# Side-chain requirements of a minibinder against ribonuclease VapC

VapC is a bacterial ribonuclease that serves as the toxin of VapBC toxin–antitoxin systems. The site studied here was largely helical, centred on a target helix with a nonpolar middle, charged residues at one end and amide side chains at the other.

Target sequence, possibly a single domain: MIVVDSYGWIEYFADGPLSDKYQKYITNPEDILTPVIVVYEVYKKVKRERGEKAALVVLAHINQTNIVPLDETLAVKAADVALEFKLPMADAIVYATAIVKNCKVATSDPHFKKLPHVIFVE

Starting minibinder, 88 residues: NEDAGLSPGQRRRNRRIAIKLSKKSIKIIKKIIKTLKRMDTPKNRRIIRILKRLKRLLEEDLAAPVSDARFWLKTKKRILKIRIRLNQ

All structures and effects on binding were computed predictions, presumably reasonable but never measured. The starting binder met the target through its second and third helices and the loop between them. In each round, changes were made to the best binder so far, the incumbent, and the variant was compared with it.

## The second and third helices

Round 1 changed Arg53 to Thr and Phe71 to Asn, which sharply lowered predicted affinity. Binder Arg53 had formed a salt bridge with target Glu52 and lain against Leu56, while binder Phe71 had rested on target Lys53 and Ala54. The variant could not be placed reliably. Its short polar side chains probably replaced neither the charge nor the nonpolar surface.

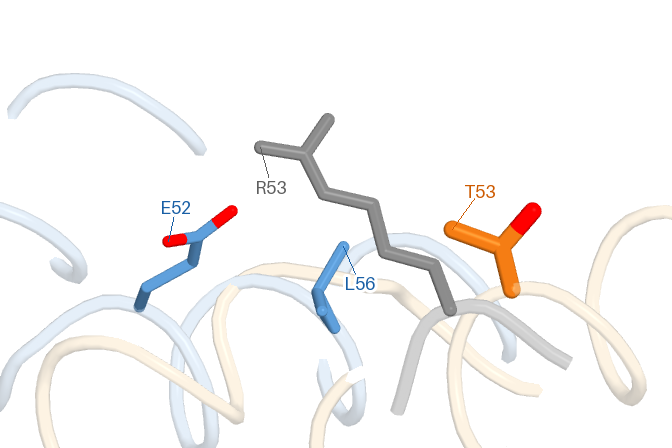
Arg53 to Thr, overlaid on the earlier pose near target Glu52 and Leu56, with the old side chain gray, the new one orange and target residues blue. Here and below, any dashes link polar atoms that lie close in one sampled model; some don't hold up in repeat predictions, and the text doesn't count them.

Once Ile50 to Gln and Arg85 to Glu were made in round 2, the modelled interaction was severely undermined. Binder Ile50 had sat among target Leu56, Leu59, Ala60 and Asn63, and binder Arg85 against target Pro29. No dependable pose emerged. An amide may have suited that mostly hydrophobic patch poorly, although the charge reversal could also have contributed.

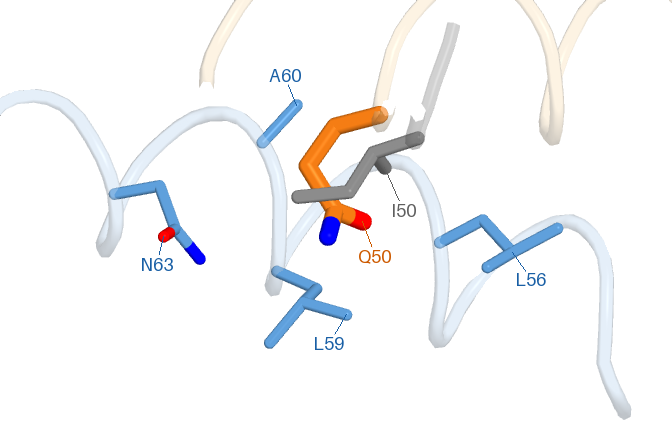
Ile50 to Gln, overlaid on the earlier pose among target Leu56, Leu59, Ala60 and Asn63.

For the round 3 variant, Arg53 to Ile with Phe71 to Asp, predicted affinity fell steeply. Its position on the target was uncertain. Isoleucine could in principle still cover target Leu56 but could not pair with Glu52, and aspartate offered nothing resembling the lost aromatic ring.

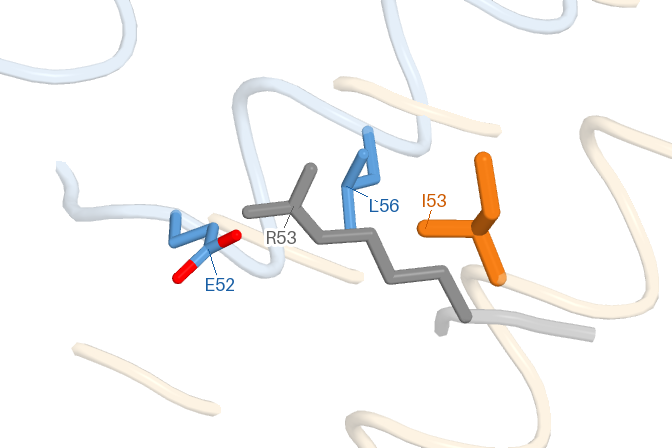
Arg53 to Ile, superimposed on the earlier pose beside target Glu52 and Leu56.

Round 4 combined Lys43 to Met with Phe71 to Leu, and this variant was expected to bind far worse. Binder Lys43 had lain along target Gln64 and hydrogen-bonded to its backbone, which a methionine side chain cannot do. Leucine kept binder position 71 nonpolar but made it smaller. Without a trustworthy complex, the two effects remained unresolved.

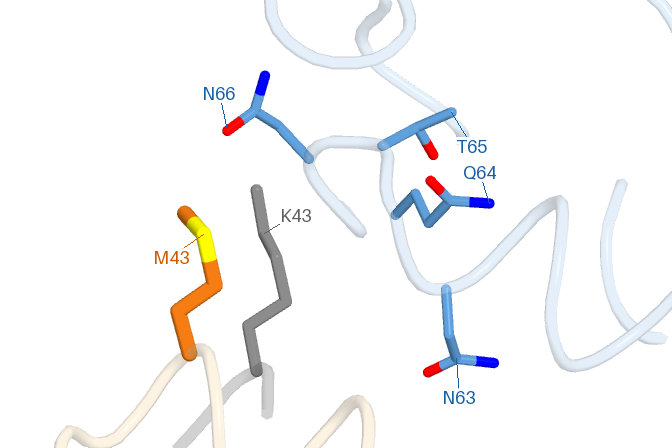
Lys43 to Met, overlaid on the earlier pose near target Asn63, Gln64, Thr65 and Asn66.

After Ile50 to Val and Leu57 to Gln in round 5, computed binding moved far downward. Binder Leu57 had leaned on target Glu52 and Lys53, whose side chains offer nonpolar carbon beneath their charged tips. Both changes removed hydrophobic surface from the second helix, a plausible reason why no clear binding arrangement was found.

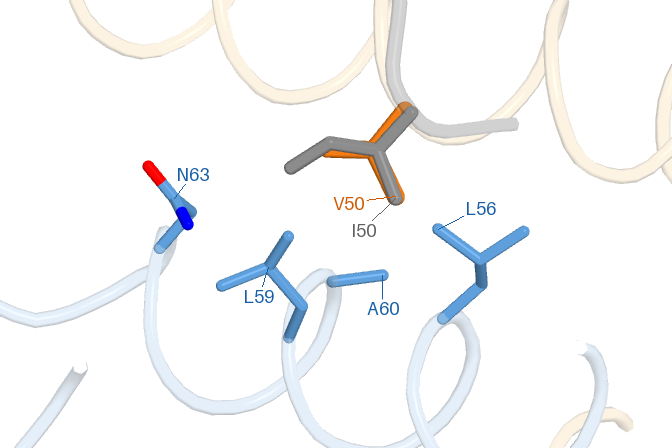
Ile50 to Val, superimposed on the earlier pose among target Leu56, Leu59, Ala60 and Asn63.

Round 6, Arg46 to Lys with Ile47 to Lys, left predicted affinity greatly diminished. Binder Arg46 had hydrogen-bonded to target Asn63, and binder Ile47 had fitted against target Asn63 and Gln64. The variant lacked a reliable pose. The shorter lysine may have missed the hydrogen bond, or a charge may have been costly where isoleucine had been.

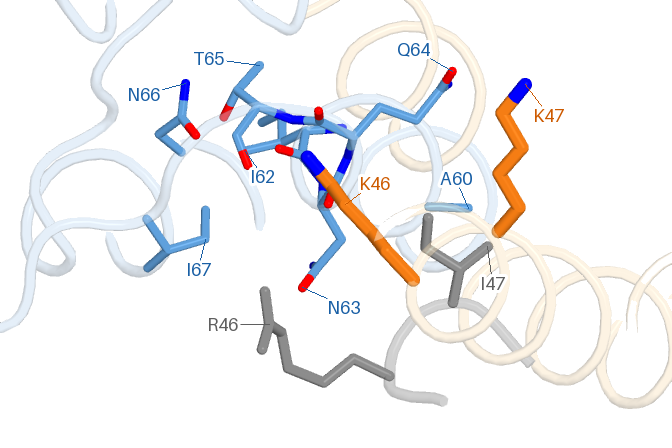
Arg46 to Lys and Ile47 to Lys, overlaid on the earlier pose near target Ala60, Asn63, Gln64 and their neighbours.

Round 7 changed Lys43 to Phe and Lys74 to Glu, which markedly lowered modelled affinity. Phenylalanine could not donate the hydrogen bond to the backbone of target Gln64. Binder Lys74 had no consistent partner, but reversing its charge might still have mattered, and the complex was too uncertain to decide.

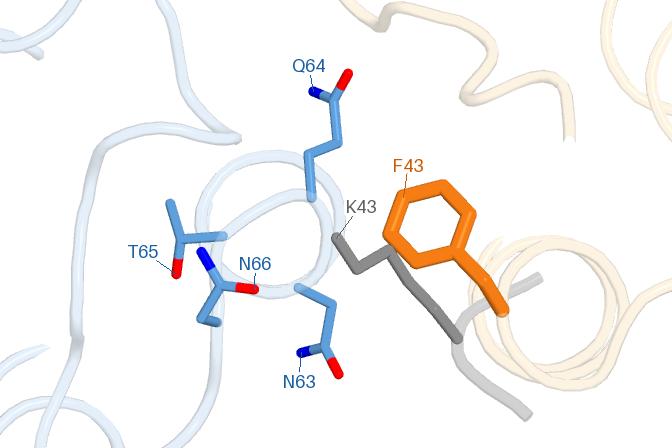
Lys43 to Phe beside target Asn63, Gln64, Thr65 and Asn66.

With Ile50 to His and Lys74 to Asp in round 8, the predicted interaction was much weakened. No convincing placement was obtained. Histidine was perhaps too polar for the patch around target Leu56 and Leu59, though its effect was confounded by the new negative charge. The starting design remained the incumbent.

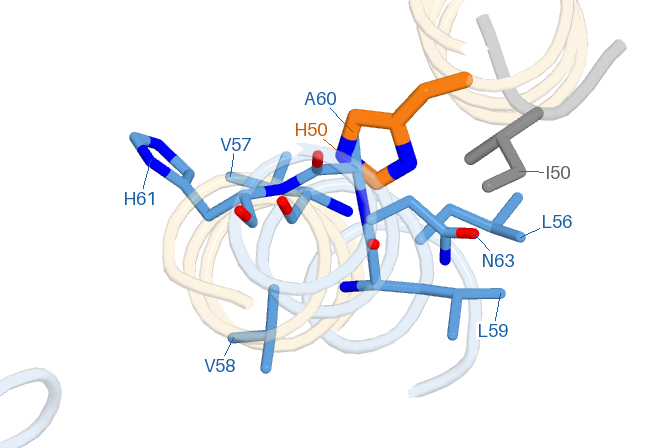
Ile50 to His, overlaid on the earlier pose along target Leu56 to His61 and Asn63.

## The third helix and the interface margins

For the round 9 variant, Asp68 to Val with Arg83 to Ala, predicted affinity rose greatly, and both changes were carried forward. Binder Val68 gave up the aspartate's salt bridge with target Lys53 and found no steady partner. Binder Ala83 just grazed target Val57, whereas the arginine had made no lasting contact.

These local contacts did not explain the gain, but the whole binder shifted. Its Leu51 reached target Ala60, and its Arg78 hydrogen-bonded to the backbone of target Ala14. Meanwhile its Phe71 left target Lys53 and Ala54, its Ile82 left target His61, and its Lys76 approached the like-charged target Lys53. The benefit may have lain in the overall seating, and neither change could be credited alone.

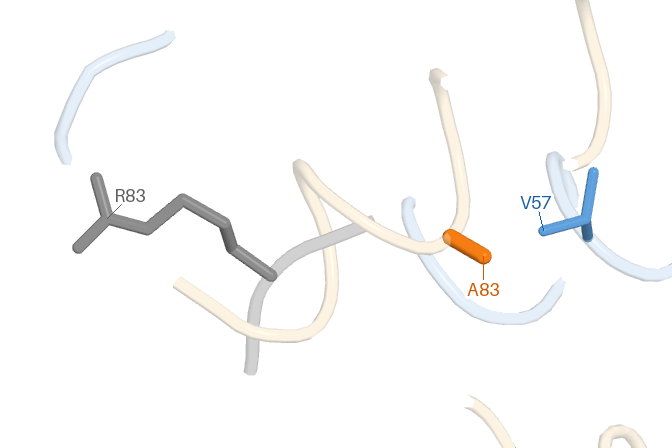
Arg83 to Ala near target Val57, with the old binder overlaid on the new pose.

Round 10 introduced Lys43 to Ser and Leu57 to Gln into the new incumbent, and the result was predicted to bind much worse. It had no well-defined pose. Serine was probably too short to reach the backbone of target Gln64, while glutamine offered less nonpolar surface to target Glu52 and Lys53.

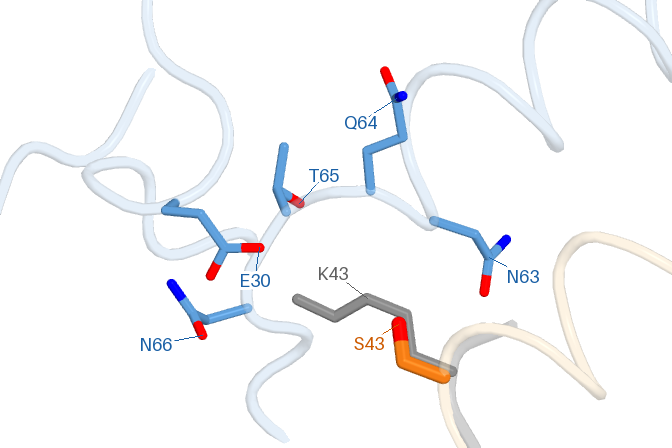
Lys43 to Ser, superimposed on the earlier pose near target Glu30, Gln64 and Asn66.

Following Lys43 to Ile and Trp72 to Ile in round 11, computed binding moved sharply downward. Binder Trp72 had held no steady contact with the target, whereas binder Lys43 had supplied a hydrogen bond that isoleucine could not. That loss was the more obvious suspect, although the variant could not be positioned with confidence.

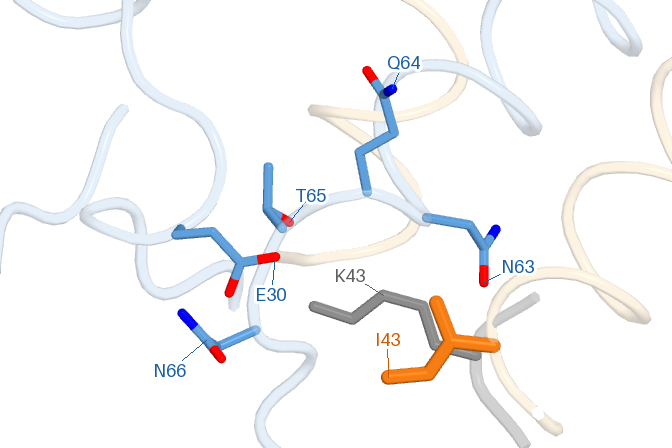
Lys43 to Ile, overlaid on the earlier pose near target Glu30, Gln64 and Asn66.

## The connecting loop and target Lys53

Round 12, Ala64 to Pro with Trp72 to Ile, improved predicted affinity, and both changes passed into the incumbent. Neither original residue had consistently touched the target. Binder Ile72 now settled against target Lys53 and Ala54, and binder Pro64, which may have stiffened the loop, brushed target Lys53.

The pose shifted again. Binder Lys43 gained a hydrogen bond to target Asn66, binder Asp61 a backbone hydrogen bond with target Lys53, and binder Phe71 a contact with target Phe13. Binder Lys76 no longer lay near target Lys53, while binder Arg78 lost its hold on target Ala14. Because Trp72 to Ile also appeared in round 11, Lys43 to Ile was the likelier cause of that decline, unless Ile72 depended on the proline.

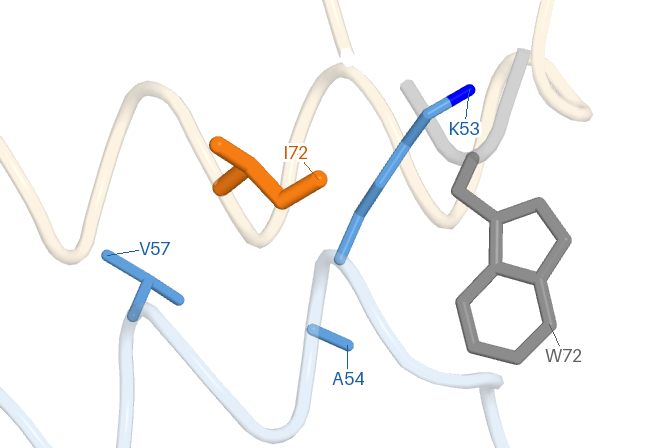
Trp72 to Ile beside target Lys53, Ala54 and Val57, with the old binder overlaid on the new pose.

Round 13 changed Asp61 to Leu and Ile72 to Val, which greatly lowered expected affinity. Leucine could not keep the salt bridge from binder Asp61 to target Lys53, and valine shortened the side chain resting on target Lys53 and Ala54. No credible complex was predicted, perhaps because both changes loosened the grip on the same lysine.

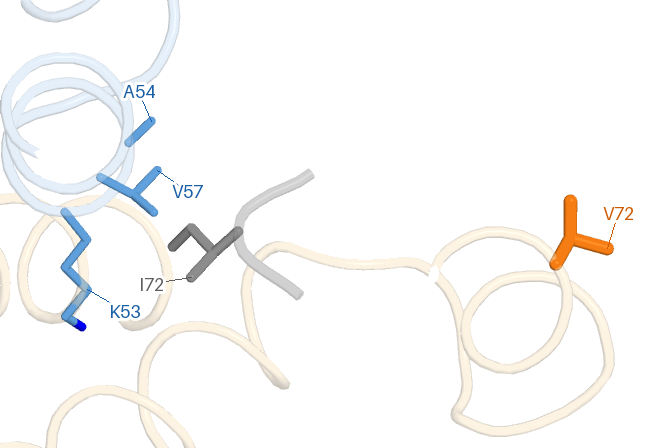
Ile72 to Val, superimposed on the earlier pose beside target Lys53, Ala54 and Val57.

Once Asp61 to Glu and Arg78 to Phe were made in round 14, the modelled interaction was badly undermined. Binder Glu61 kept the salt bridge with target Lys53 but not the backbone hydrogen bond. Binder Arg78 had lain on target Tyr12 and paired with Asp15, whereas the phenylalanine met target His61 instead. Links from binder Lys43 to target Asn66 and from binder Ile79 to target Gln64 were also lost. The new aromatic contact apparently did not compensate.

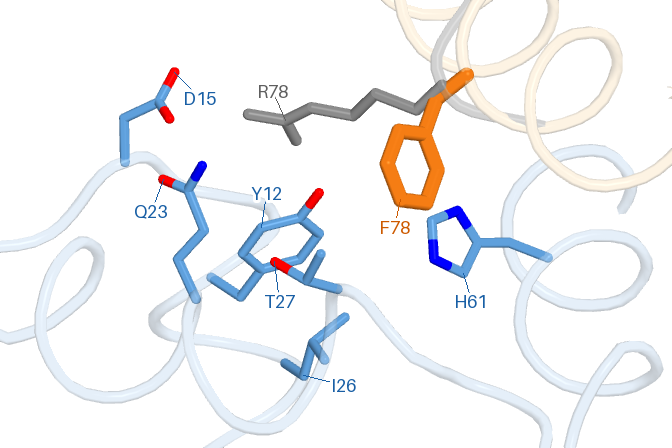
Arg78 to Phe among target residues including Tyr12, Asp15 and His61.

## The hydrophobic centre and its neighbours

For the round 15 variant, Ile50 to Trp with Leu58 to Gln, predicted affinity stayed about level, and the incumbent was retained. Binder Trp50 still covered target Leu56 and Leu59, though no longer Ala60 or Asn63. Binder Gln58 only skimmed target Lys53, where the leucine had rested. Position 50 thus seemed to tolerate a large hydrophobic group, although opposing effects of the two changes could have cancelled.

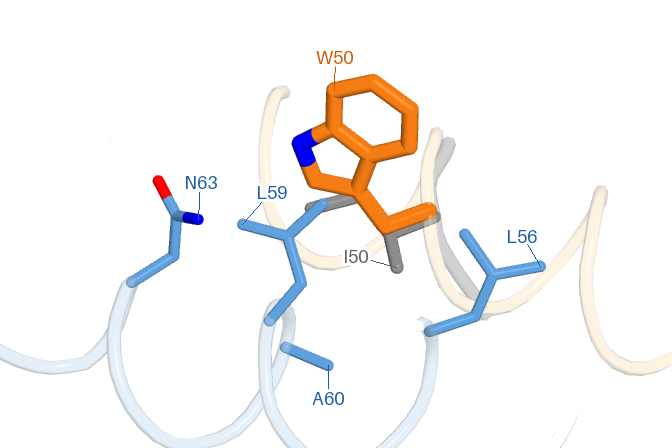
Ile50 to Trp among target Leu56, Leu59, Ala60 and Asn63.

Round 16 paired Ile47 to Val with Ile79 to Lys, giving a variant expected to bind far worse. Binder Val47 kept target Asn63 but lost Gln64. Binder Ile79 had nestled against target Ala60, His61 and Gln64, whereas the lysine lay by target Tyr12 and Phe13, bonding to the Tyr12 backbone and pairing with Asp15. Other contacts rearranged, and the hydrogen bonds to target Asn66 and Lys53 disappeared. The new polar contacts seemingly could not repay the disrupted packing.

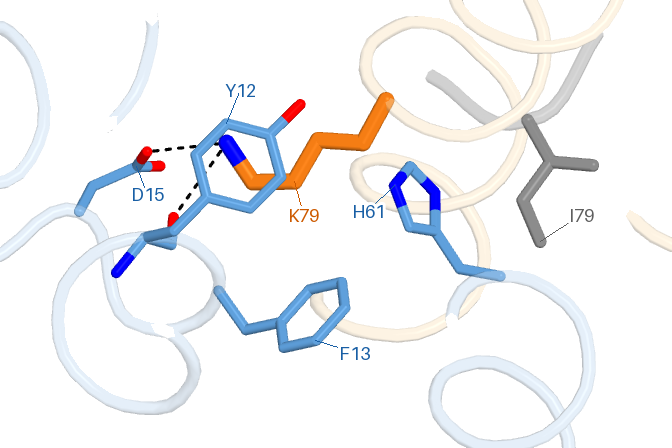
Ile79 to Lys near target Tyr12, Phe13, Asp15 and His61, with the old binder overlaid on the new pose.

After Leu54 to Met and Arg78 to Met in round 17, computed binding moved far below that of the incumbent. Binder Met54 retained the leucine's contacts with target Leu56 and Val57 but lost Lys53. Binder Met78 touched target Thr27 in place of Tyr12 and Asp15, and binder Thr75 parted from target His61. As in round 14, losing the Asp15 salt bridge was a plausible cause that was not tested alone.

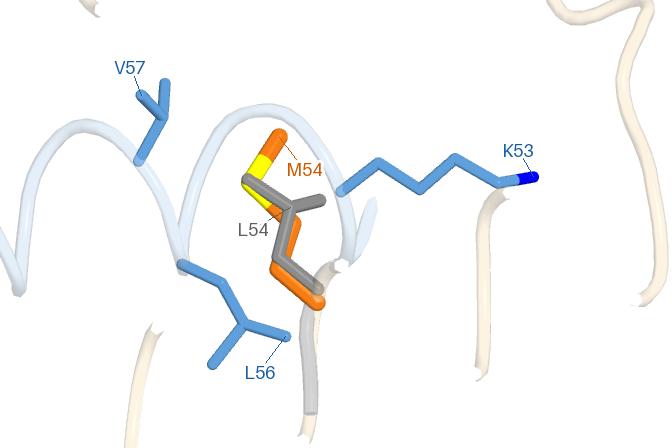
Leu54 to Met beside target Lys53, Leu56 and Val57.

## The interface as a whole

The best design was the round 12 variant, carrying Ala64 to Pro, Asp68 to Val, Trp72 to Ile and Arg83 to Ala. It was predicted to bind far better than the start, with a confidently modelled interface.

Final sequence: NEDAGLSPGQRRRNRRIAIKLSKKSIKIIKKIIKTLKRMDTPKNRRIIRILKRLKRLLEEDLAPPVSVARFILKTKKRILKIAIRLNQ

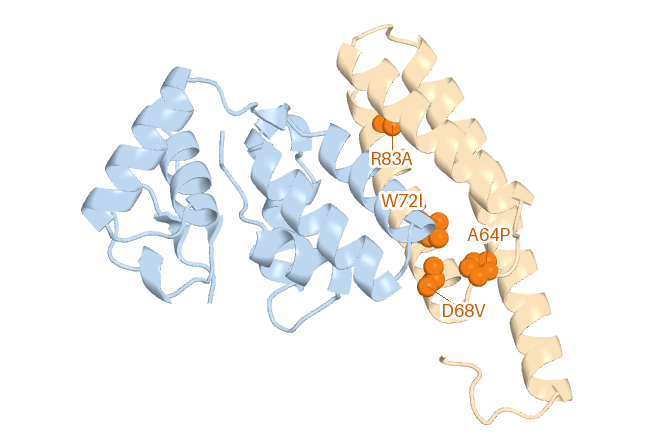
The final complex, with the target pale blue, the binder pale orange and side chains that differ from the start as orange spheres.

The predictions favored a nonpolar binder face along the target helix from Lys53 to Gln64. Binder Ile47, Ile50, Leu51, Leu54 and Leu57 supplied it from the second helix, and Phe71, Ile72 and Ile79 from the third. Valine at binder position 68 with alanine at 83, and proline at 64 with isoleucine at 72, were favored as pairs.

Around that face, the preferred designs kept specific polar partners: binder Lys43 for target Gln64 and Asn66, binder Arg46 for target Asn63, binder Arg53 for target Glu52, binder Asp61 for target Lys53, and binder Arg78 for target Asp15. Since every change was paired, individual requirements remained inferences. Overall, the predictions argued against replacing these charged residues with neutral ones, and against placing strongly polar or charged side chains at binder positions 47, 50, 57, 71 and 79.